Nanobody design against a DUF3967 domain-containing protein

The target is a DUF3967 domain-containing protein from Bacillaceae, and the binder is a 112-residue nanobody. Nothing here rests on measurement: every structure and every effect is predicted.

Target sequence: MMNNQISDEYISVSKAEELTGIPNATLKRYVLNHSEFIQFKKQGREYRIKVTELEKLKLIRKLYNEGLKKEAVHERLVAEGIPVTIIVNESEDKSLVFVNEELTELKKMLKMQMEFNQHLLQELHELKQMVNRKEAEMIQELRNSMKQAKDEAMKVLQEAAASKEKRSWFSRLFKR

Starting design: EVQLVESGGGLVQAGGSLRLSCVASGINVGDFSMAWYRQPPGNERDWVATIFDDKPIYADSVKGRFTVSRDNAKNTLYLQMNSLEPEDTATYYCWDSKFQIWGQGTLVTVSS

Here is the predicted structure of the unmutated complex.
């Protein structure tokens, strides 16, 4: 209920001029040109600016004094992490605070996910190397087993041939 | 990383005084505007005071009774609360304009 009335947190453009040193007409122009970044309320013909926006107004003045055009000022405000006003059914000032906090947490979670994905990729690489090493070991064991079987078969064939020669020599002795 | 830690809350009788402190880390309290808010039991957060470019700005309900200040050497924002009334009972929060981060809050209870 209290949020349905203009809070004294919203100050007049004249008060904002006093605090910032920025001329009244210039402040109105900044509010209108950058309304997506600045929390204000219009009461009849008067504008009231949320007191928390004074730092933003100083920044905007600095950027224009550096020679930036409206579009470049917009881009710099985004780069500074200043949230754009989101149209919701709730109070605008509370919504902007919650959105900024949630965006910060999402950025942190995204970074953590990227680091986790890099860790997973490293583990997959190491597993692939281990599988390749195990495959090479299995192939070598198969080659060794085949060589042993071949050598054993050759030994059996050589003994059979030697046994056949022995019988042949024995047969000649009997002859008679 | 930016942190704001409030302290100095407690129980005080009406007409009494308390000084709240908000110790900042990760930012310099002198470089950006900072503010105090309060949340009465069962109500929304209300703005109390802002310090902008060393100029204090107060809600009408606390003007003349509360003083916001900061000490750059201790990196601390203060809220001096005088002539406390039962309606000042609330959890008081510190807020910074650069990162728009809240402290944990400190409870102030003003008894009649």
């Amino acid at each position: 209920m209290m949020n349905n009335q203009i809070s004294d947190e919203y100050i007049s453009v004249s008060k904002a001029e006093e605090l910032t040193g920025i001329p009244n007409a210039t402040l109105k122009r900044y509010v209108l040109n950058h309304s997506e970044f600045i929390q204000f309320k219009k009461q009849g013909r008067e504008y009231r600016i949320k007191v928390t926006e004074l730092e933003k107004l100083k920044l905007i003045r600095k950027l224009y004094n550096e020679g930036l055009k409206k579009e470049a000022v917009h881009e710099r405000l985004v780069a500074e992490g200043i949230p754009v006003t989101i149209i919701v059914n709730e109070s605008e000032d509370k919504s902007l605070v919650f959105v900024n906090e949630e965006l910060t947490e999402l950025k942190k979670m995204l970074k953590m996910q990227m680091e986790f994905n890099q860790h997973l990729l490293q583990e997959l690489h190491e597993l692939k190397q281990m599988v390749n090493r195990k495959e090479a070991e299995m192939i070598q064991e198969l080659r060794n087993s085949m060589k042993q079987a071949k050598d054993e078969a050759m030994k059996v064939l050589q003994e059979a041939a030697a046994s056949k020669e022995k019988r042949s020599w024995f047969s000649r002795l009997f002859k008679r | 990383e930016v942190q704001l830690v409030e302290s100095g809350g407690g129980l005080v009788q009406a007409g009494g005084s308390l000084r709240l402190s908000c110790v900042a880390s990760g930012i310099n309290v002198g470089d950006f505007s900072m503010a105090w808010y309060r949340q009465p039991p069962g109500n929304e957060r209300d703005w109390v005071a802002t310090i902008f470019d060393d100029k204090p700005i107060y809600a009408d309900s606390v003007k003349g009774r509360f003083t916001v200040s900061r000490d750059n050497a201790k990196n601390t924002l203060y809220l001096q609360m005088n002539s406390l009334e039962p309606e000042d009972t609330a959890t008081y929060y510190c807020w910074d304009s650069k990162f728009q981060i809240w402290g944990q809050g400190t409870l102030v209870t003003v008894s009649s």

Numbering is sequential along each chain and follows no antibody scheme. In the starting pose, the binder's CDR2 lies across a helical surface: Phe52 packs against target Leu19, Thr20, Leu54, Glu55 and Lys58, with binder Thr50, Lys55 and Ile57 nearby. Framework residues Tyr37, Trp47 and Asp60 meet the target loop carrying Asp8 and Glu9. Ser33 in CDR1 touches target Glu55, and Trp95 in CDR3 touches target Thr52. Each candidate makes one substitution in the binder and is compared with the parent sequence, the best design so far.

Candidate 1. With aspartate 53 changed to glutamate, the modelled complex seems about as tightly bound. In CDR2, Asp53 only grazes target Lys58, whereas the longer Glu53 forms a salt bridge with it. Exposed charge pairs compete with water, which may explain why this one adds little. The parent stays.

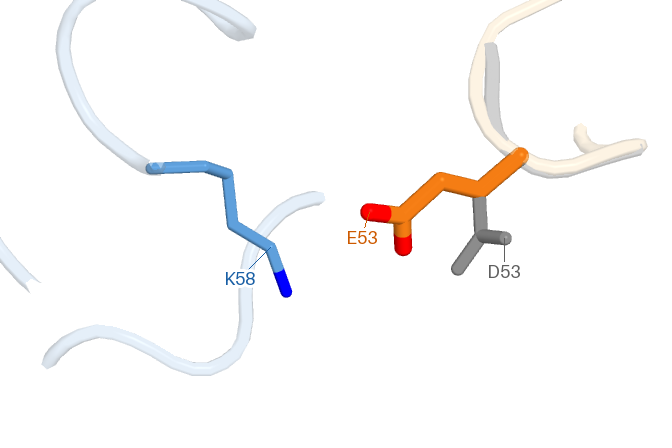
Aspartate 53 to glutamate near target Lys58, with the old side chain gray, the new one orange and target residues blue. Each close-up shows one of several predicted models, with close polar atoms joined by dashes; only those that persist from model to model count as bonds in the text.

Candidate 2. Following substitution of threonine 50 to leucine, the binder is predicted to bind about as strongly as before. The pose shifts, and this CDR2 position trades packing on target Val51 for packing on target Thr52. Binder Ile57 also loses Val51. The rearrangement brings no evident gain and is not kept.

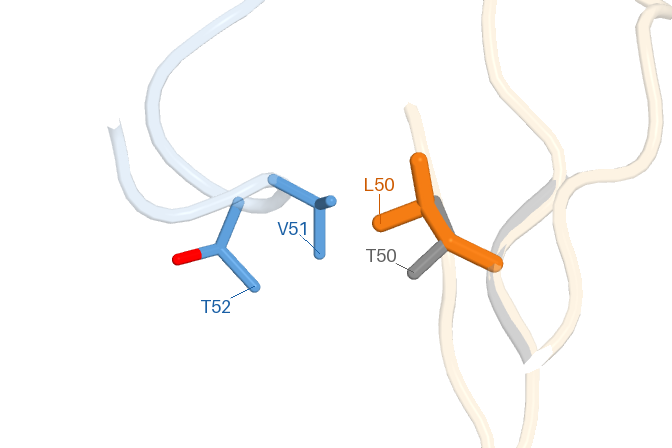
Threonine 50 to leucine, with target Val51 and Thr52.

Candidate 3. Changing isoleucine 57 to phenylalanine seems to diminish predicted affinity sharply. In CDR2, Ile57 packs against the hydrophobic target residues Leu19 and Val51; with phenylalanine, no reliable pose emerges. A broad, rigid ring may not fit where the branched chain does, and isoleucine stays.

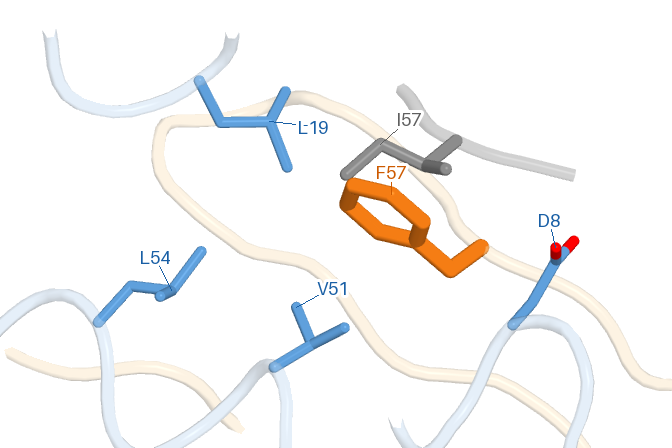
Isoleucine 57 to phenylalanine, with target Asp8, Leu19, Val51 and Leu54.

Candidate 4. Serine 33 to arginine is computed to be highly unfavorable for binding. Ser33 in CDR1 lies against target Glu55 and makes a backbone hydrogen bond to it. Arginine could in principle pair with that acid, yet the variant cannot be placed with confidence. There is probably too little room, and serine remains.

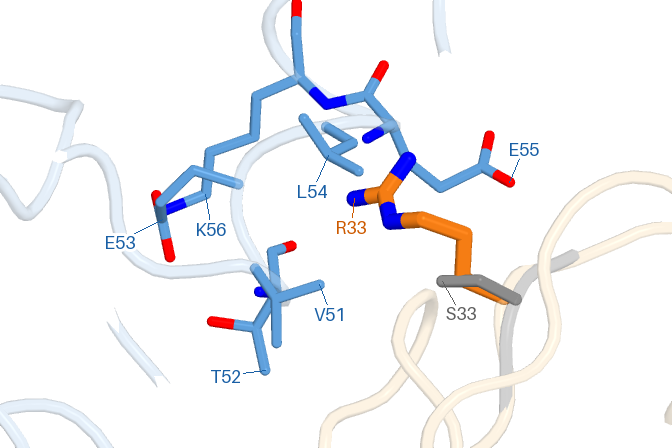
Serine 33 to arginine, laid onto the parent's pose beside target Val51 through Lys56.

Candidate 5. The binder bearing lysine 55 to proline falls far short of the parent in the predictions. Lys55 in CDR2 packs on target Leu19 and hydrogen-bonds to its backbone, while the variant has no dependable pose. Proline cannot donate a hydrogen bond and restricts the backbone, and either property could disrupt this loop. Lysine is retained.

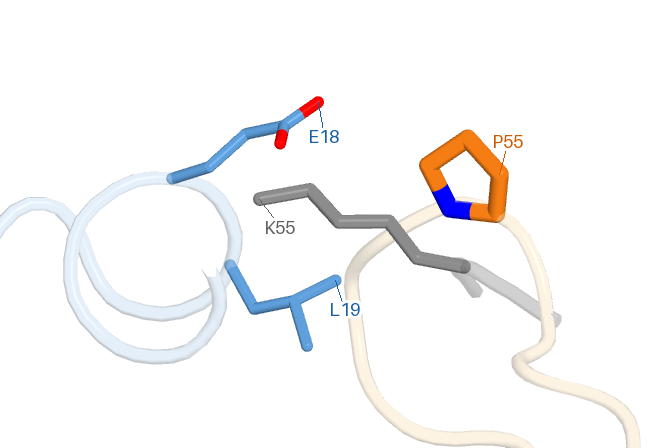
Lysine 55 to proline, laid onto the parent's pose beside target Glu18 and Leu19.

Candidate 6. With tryptophan 95 changed to phenylalanine, the modelled complex seems more tightly bound. Both rings pack on target Thr52 from CDR3, but the pose shifts. Binder Phe32 gains packing on target Glu55 and Lys56, and binder Lys98 on target Ile82. Meanwhile, binder Ser33, Thr50 and Lys55 stop packing on target Glu55, Val51 and Leu19, respectively. The smaller ring may let the nanobody settle more comfortably. This becomes the parent sequence.

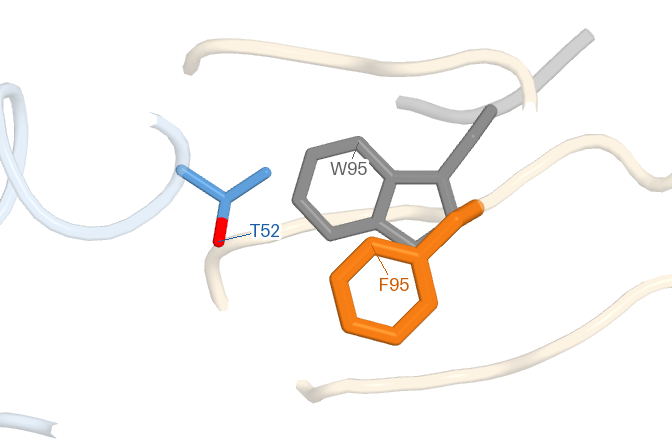
Tryptophan 95 to phenylalanine, with target Thr52.

Candidate 7. Following substitution of glutamine 100 to asparagine, the binder is predicted to bind more strongly. Both amides pack on target Pro83 from CDR3, so the contacts do not explain the gain. Asn100 joins Phe95 in the parent.

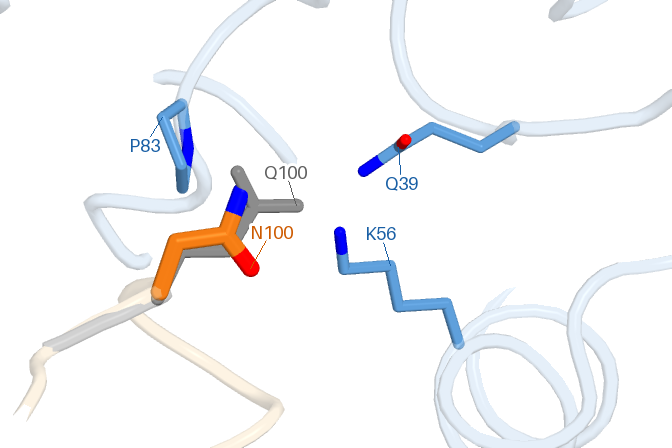
Glutamine 100 to asparagine, with target Gln39, Lys56 and Pro83.

Candidate 8. Changing phenylalanine 95 to threonine seems to diminish predicted affinity greatly. The ring rests on target Thr52, whereas the new threonine keeps no consistent contact with the target. It is probably too short to span the gap, and Phe95 stays.

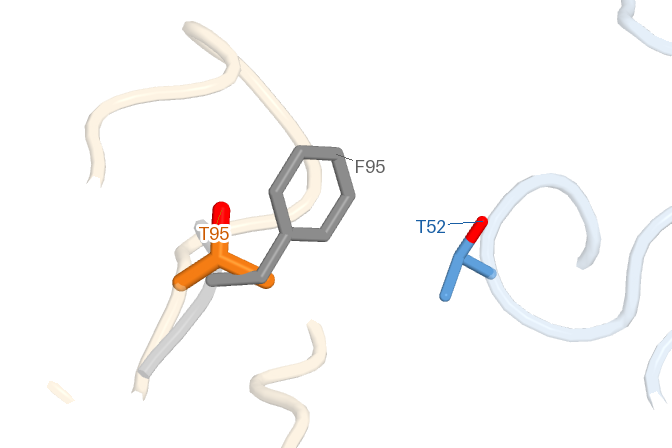
Phenylalanine 95 to threonine, with target Thr52.

Candidate 9. Aspartate 53 to glutamate, now made in the updated parent, is computed to be favorable for binding. Here Asp53 already forms a salt bridge with target Lys58. Glu53 keeps it as the pose shifts, but also approaches the like charge of target Glu55, so the contacts alone do not account for the improvement. Comparison with candidate 1 suggests that the value of the extra reach depends on how the rest of the binder sits. Glu53 is carried forward.

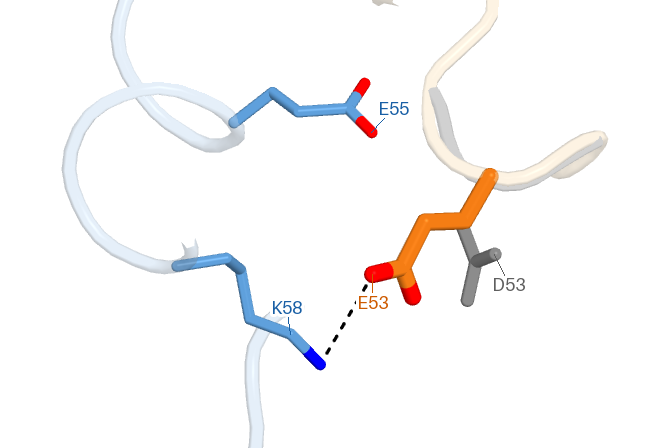
Aspartate 53 to glutamate, with target Glu55 and Lys58.

Candidate 10. The binder bearing phenylalanine 99 to tyrosine is predicted to perform much like the parent. Either ring packs from CDR3 on Gly81 in a target loop, and the added hydroxyl finds no new partner. Phe99 is kept.

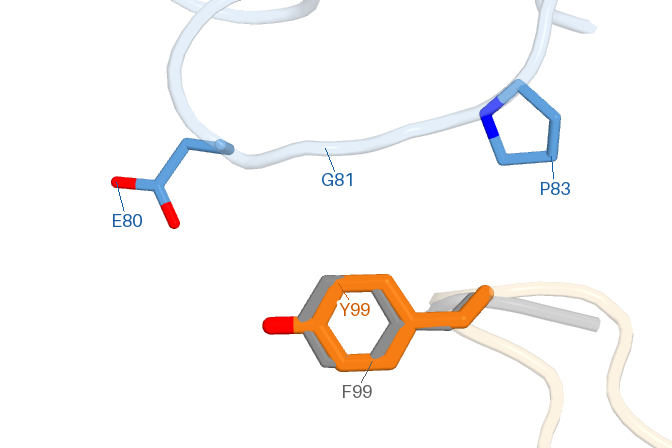
Phenylalanine 99 to tyrosine, with target Glu80, Gly81 and Pro83.

Candidate 11. With threonine 50 changed to leucine in the current parent, the modelled complex seems about as tightly bound. Thr50 only brushes target Val51 and Thr52, while leucine packs on both. As in candidate 2, the larger hydrophobic side chain brings no clear benefit, suggesting that this position is tolerant. Threonine stays.

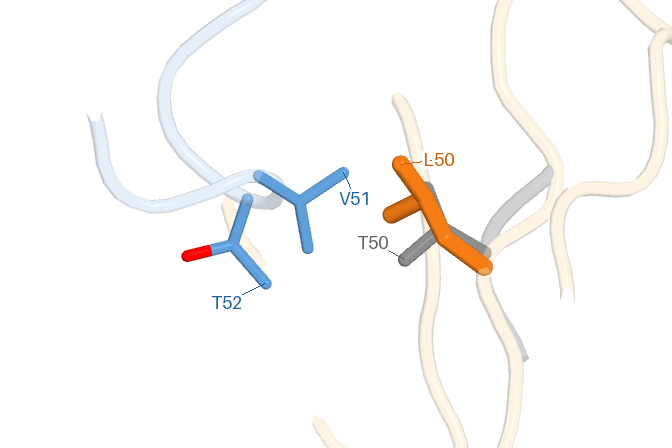
Threonine 50 to leucine, with target Val51 and Thr52.

Candidate 12. Following substitution of phenylalanine 95 to asparagine, the binder is predicted to bind more weakly. Packing on target Thr52 disappears, and Asn95 holds no lasting contact. Binder Ser33 gains a hydrogen bond to target Glu55, but binder Asn100 loses target Pro83. A short polar group apparently cannot replace the ring, so the parent stands.

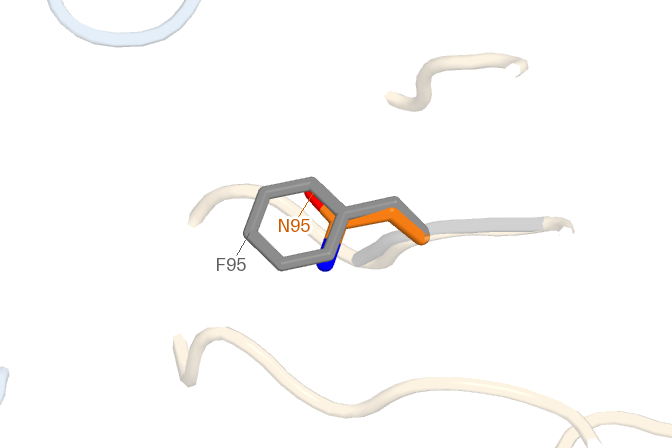
Phenylalanine 95 to asparagine, with the parent laid onto the new pose.

Candidate 13. Changing lysine 98 to serine seems to diminish predicted affinity severely. Lys98 in CDR3 forms a salt bridge with target Glu80 and packs on target Ile82; the serine variant has no trustworthy pose. Serine lacks both the charge and the long aliphatic stem, so either loss, or both, may be responsible. Lysine remains.

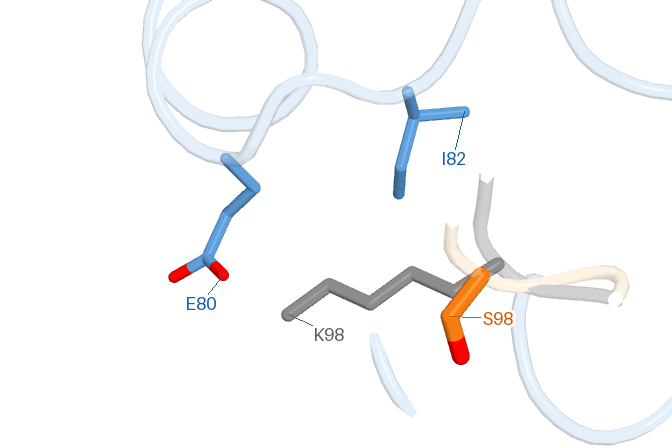
Lysine 98 to serine, laid onto the parent's pose beside target Glu80 and Ile82.

Candidate 14. Phenylalanine 95 to tryptophan, restoring the starting residue, is computed to be strongly unfavorable for binding. Tryptophan still packs on target Thr52, but the pose shifts, and binder Phe32 and Ser97 lose target Lys56 and Thr52, respectively. Binder Glu53 also moves away from the like-charged target Glu55, which evidently does not compensate. As candidate 6 suggests, the bulkier ring may keep other contacts from forming. Phe95 is retained.

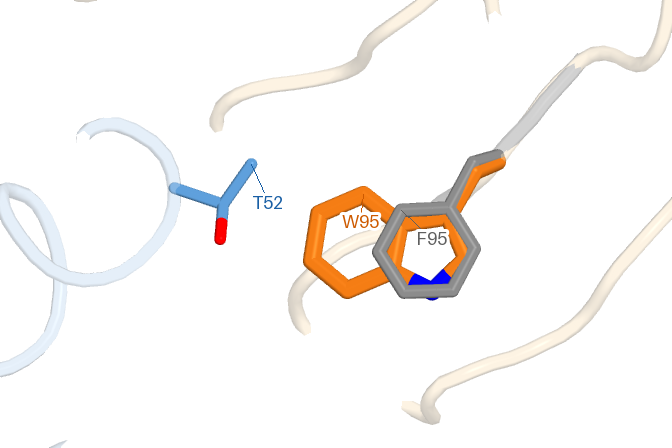
Phenylalanine 95 to tryptophan, with target Thr52.

Candidate 15. The binder bearing phenylalanine 95 to glycine is predicted to underperform the parent by a wide margin. Glycine has no side chain to reach target Thr52, and the pose shifts. Binder Thr50 and Lys55 regain packing on target Val51 and Leu19, and binder Ser33 gains a hydrogen bond to target Glu55. However, the packing that binder Phe32 and Lys98 acquired in candidate 6 is lost. The ring therefore seems to help position the wider interface, and the parent stands.

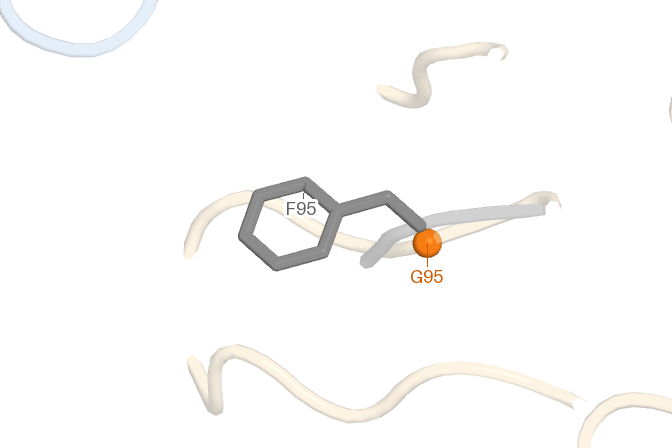
Phenylalanine 95 to glycine, with the parent laid onto the new pose.

The best design overall is candidate 9, combining tryptophan 95 to phenylalanine, glutamine 100 to asparagine and aspartate 53 to glutamate. Its interface is modelled with confidence, and it is predicted to bind far better than the starting design.

Final design: EVQLVESGGGLVQAGGSLRLSCVASGINVGDFSMAWYRQPPGNERDWVATIFEDKPIYADSVKGRFTVSRDNAKNTLYLQMNSLEPEDTATYYCFDSKFNIWGQGTLVTVSS

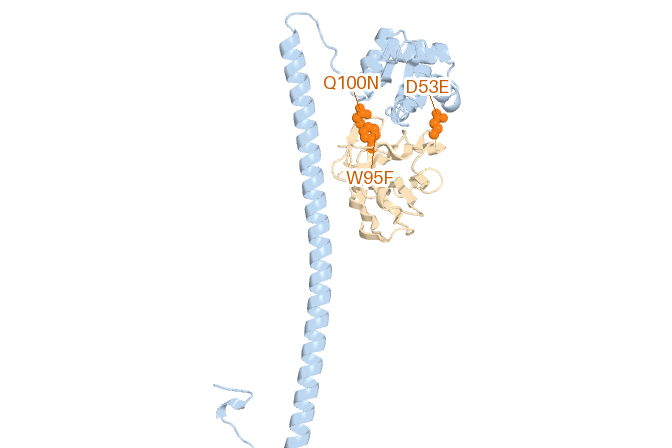
The final complex, with the target pale blue, the binder pale orange and side chains that differ from the start as orange spheres.

On the target's helices, the predictions favor phenylalanine at binder position 95 against Thr52, and isoleucine at 57 against Leu19 and Val51. They also favor keeping a small serine at binder position 33 beside target Glu55, and lysine at 55 to hydrogen-bond with the target's backbone. Once Phe95 and Asn100 are present, glutamate is preferred at binder position 53, facing target Lys58.

Along the target stretch from Glu80 to Pro83, the predictions favor a long, positive lysine at binder position 98, accept either phenylalanine or tyrosine at 99, and prefer asparagine to glutamine at 100. Binder position 50 tolerates threonine or leucine. Binder Phe32, Tyr37, Trp47, Phe52, Asp60 and Ser97 also make contacts, although their requirements remain untested.

The predictions argue against tryptophan or a small side chain at binder position 95, added bulk at 33 or 57, proline at 55 and serine at 98. Throughout, side-chain fit appears to matter more than simply adding contacts.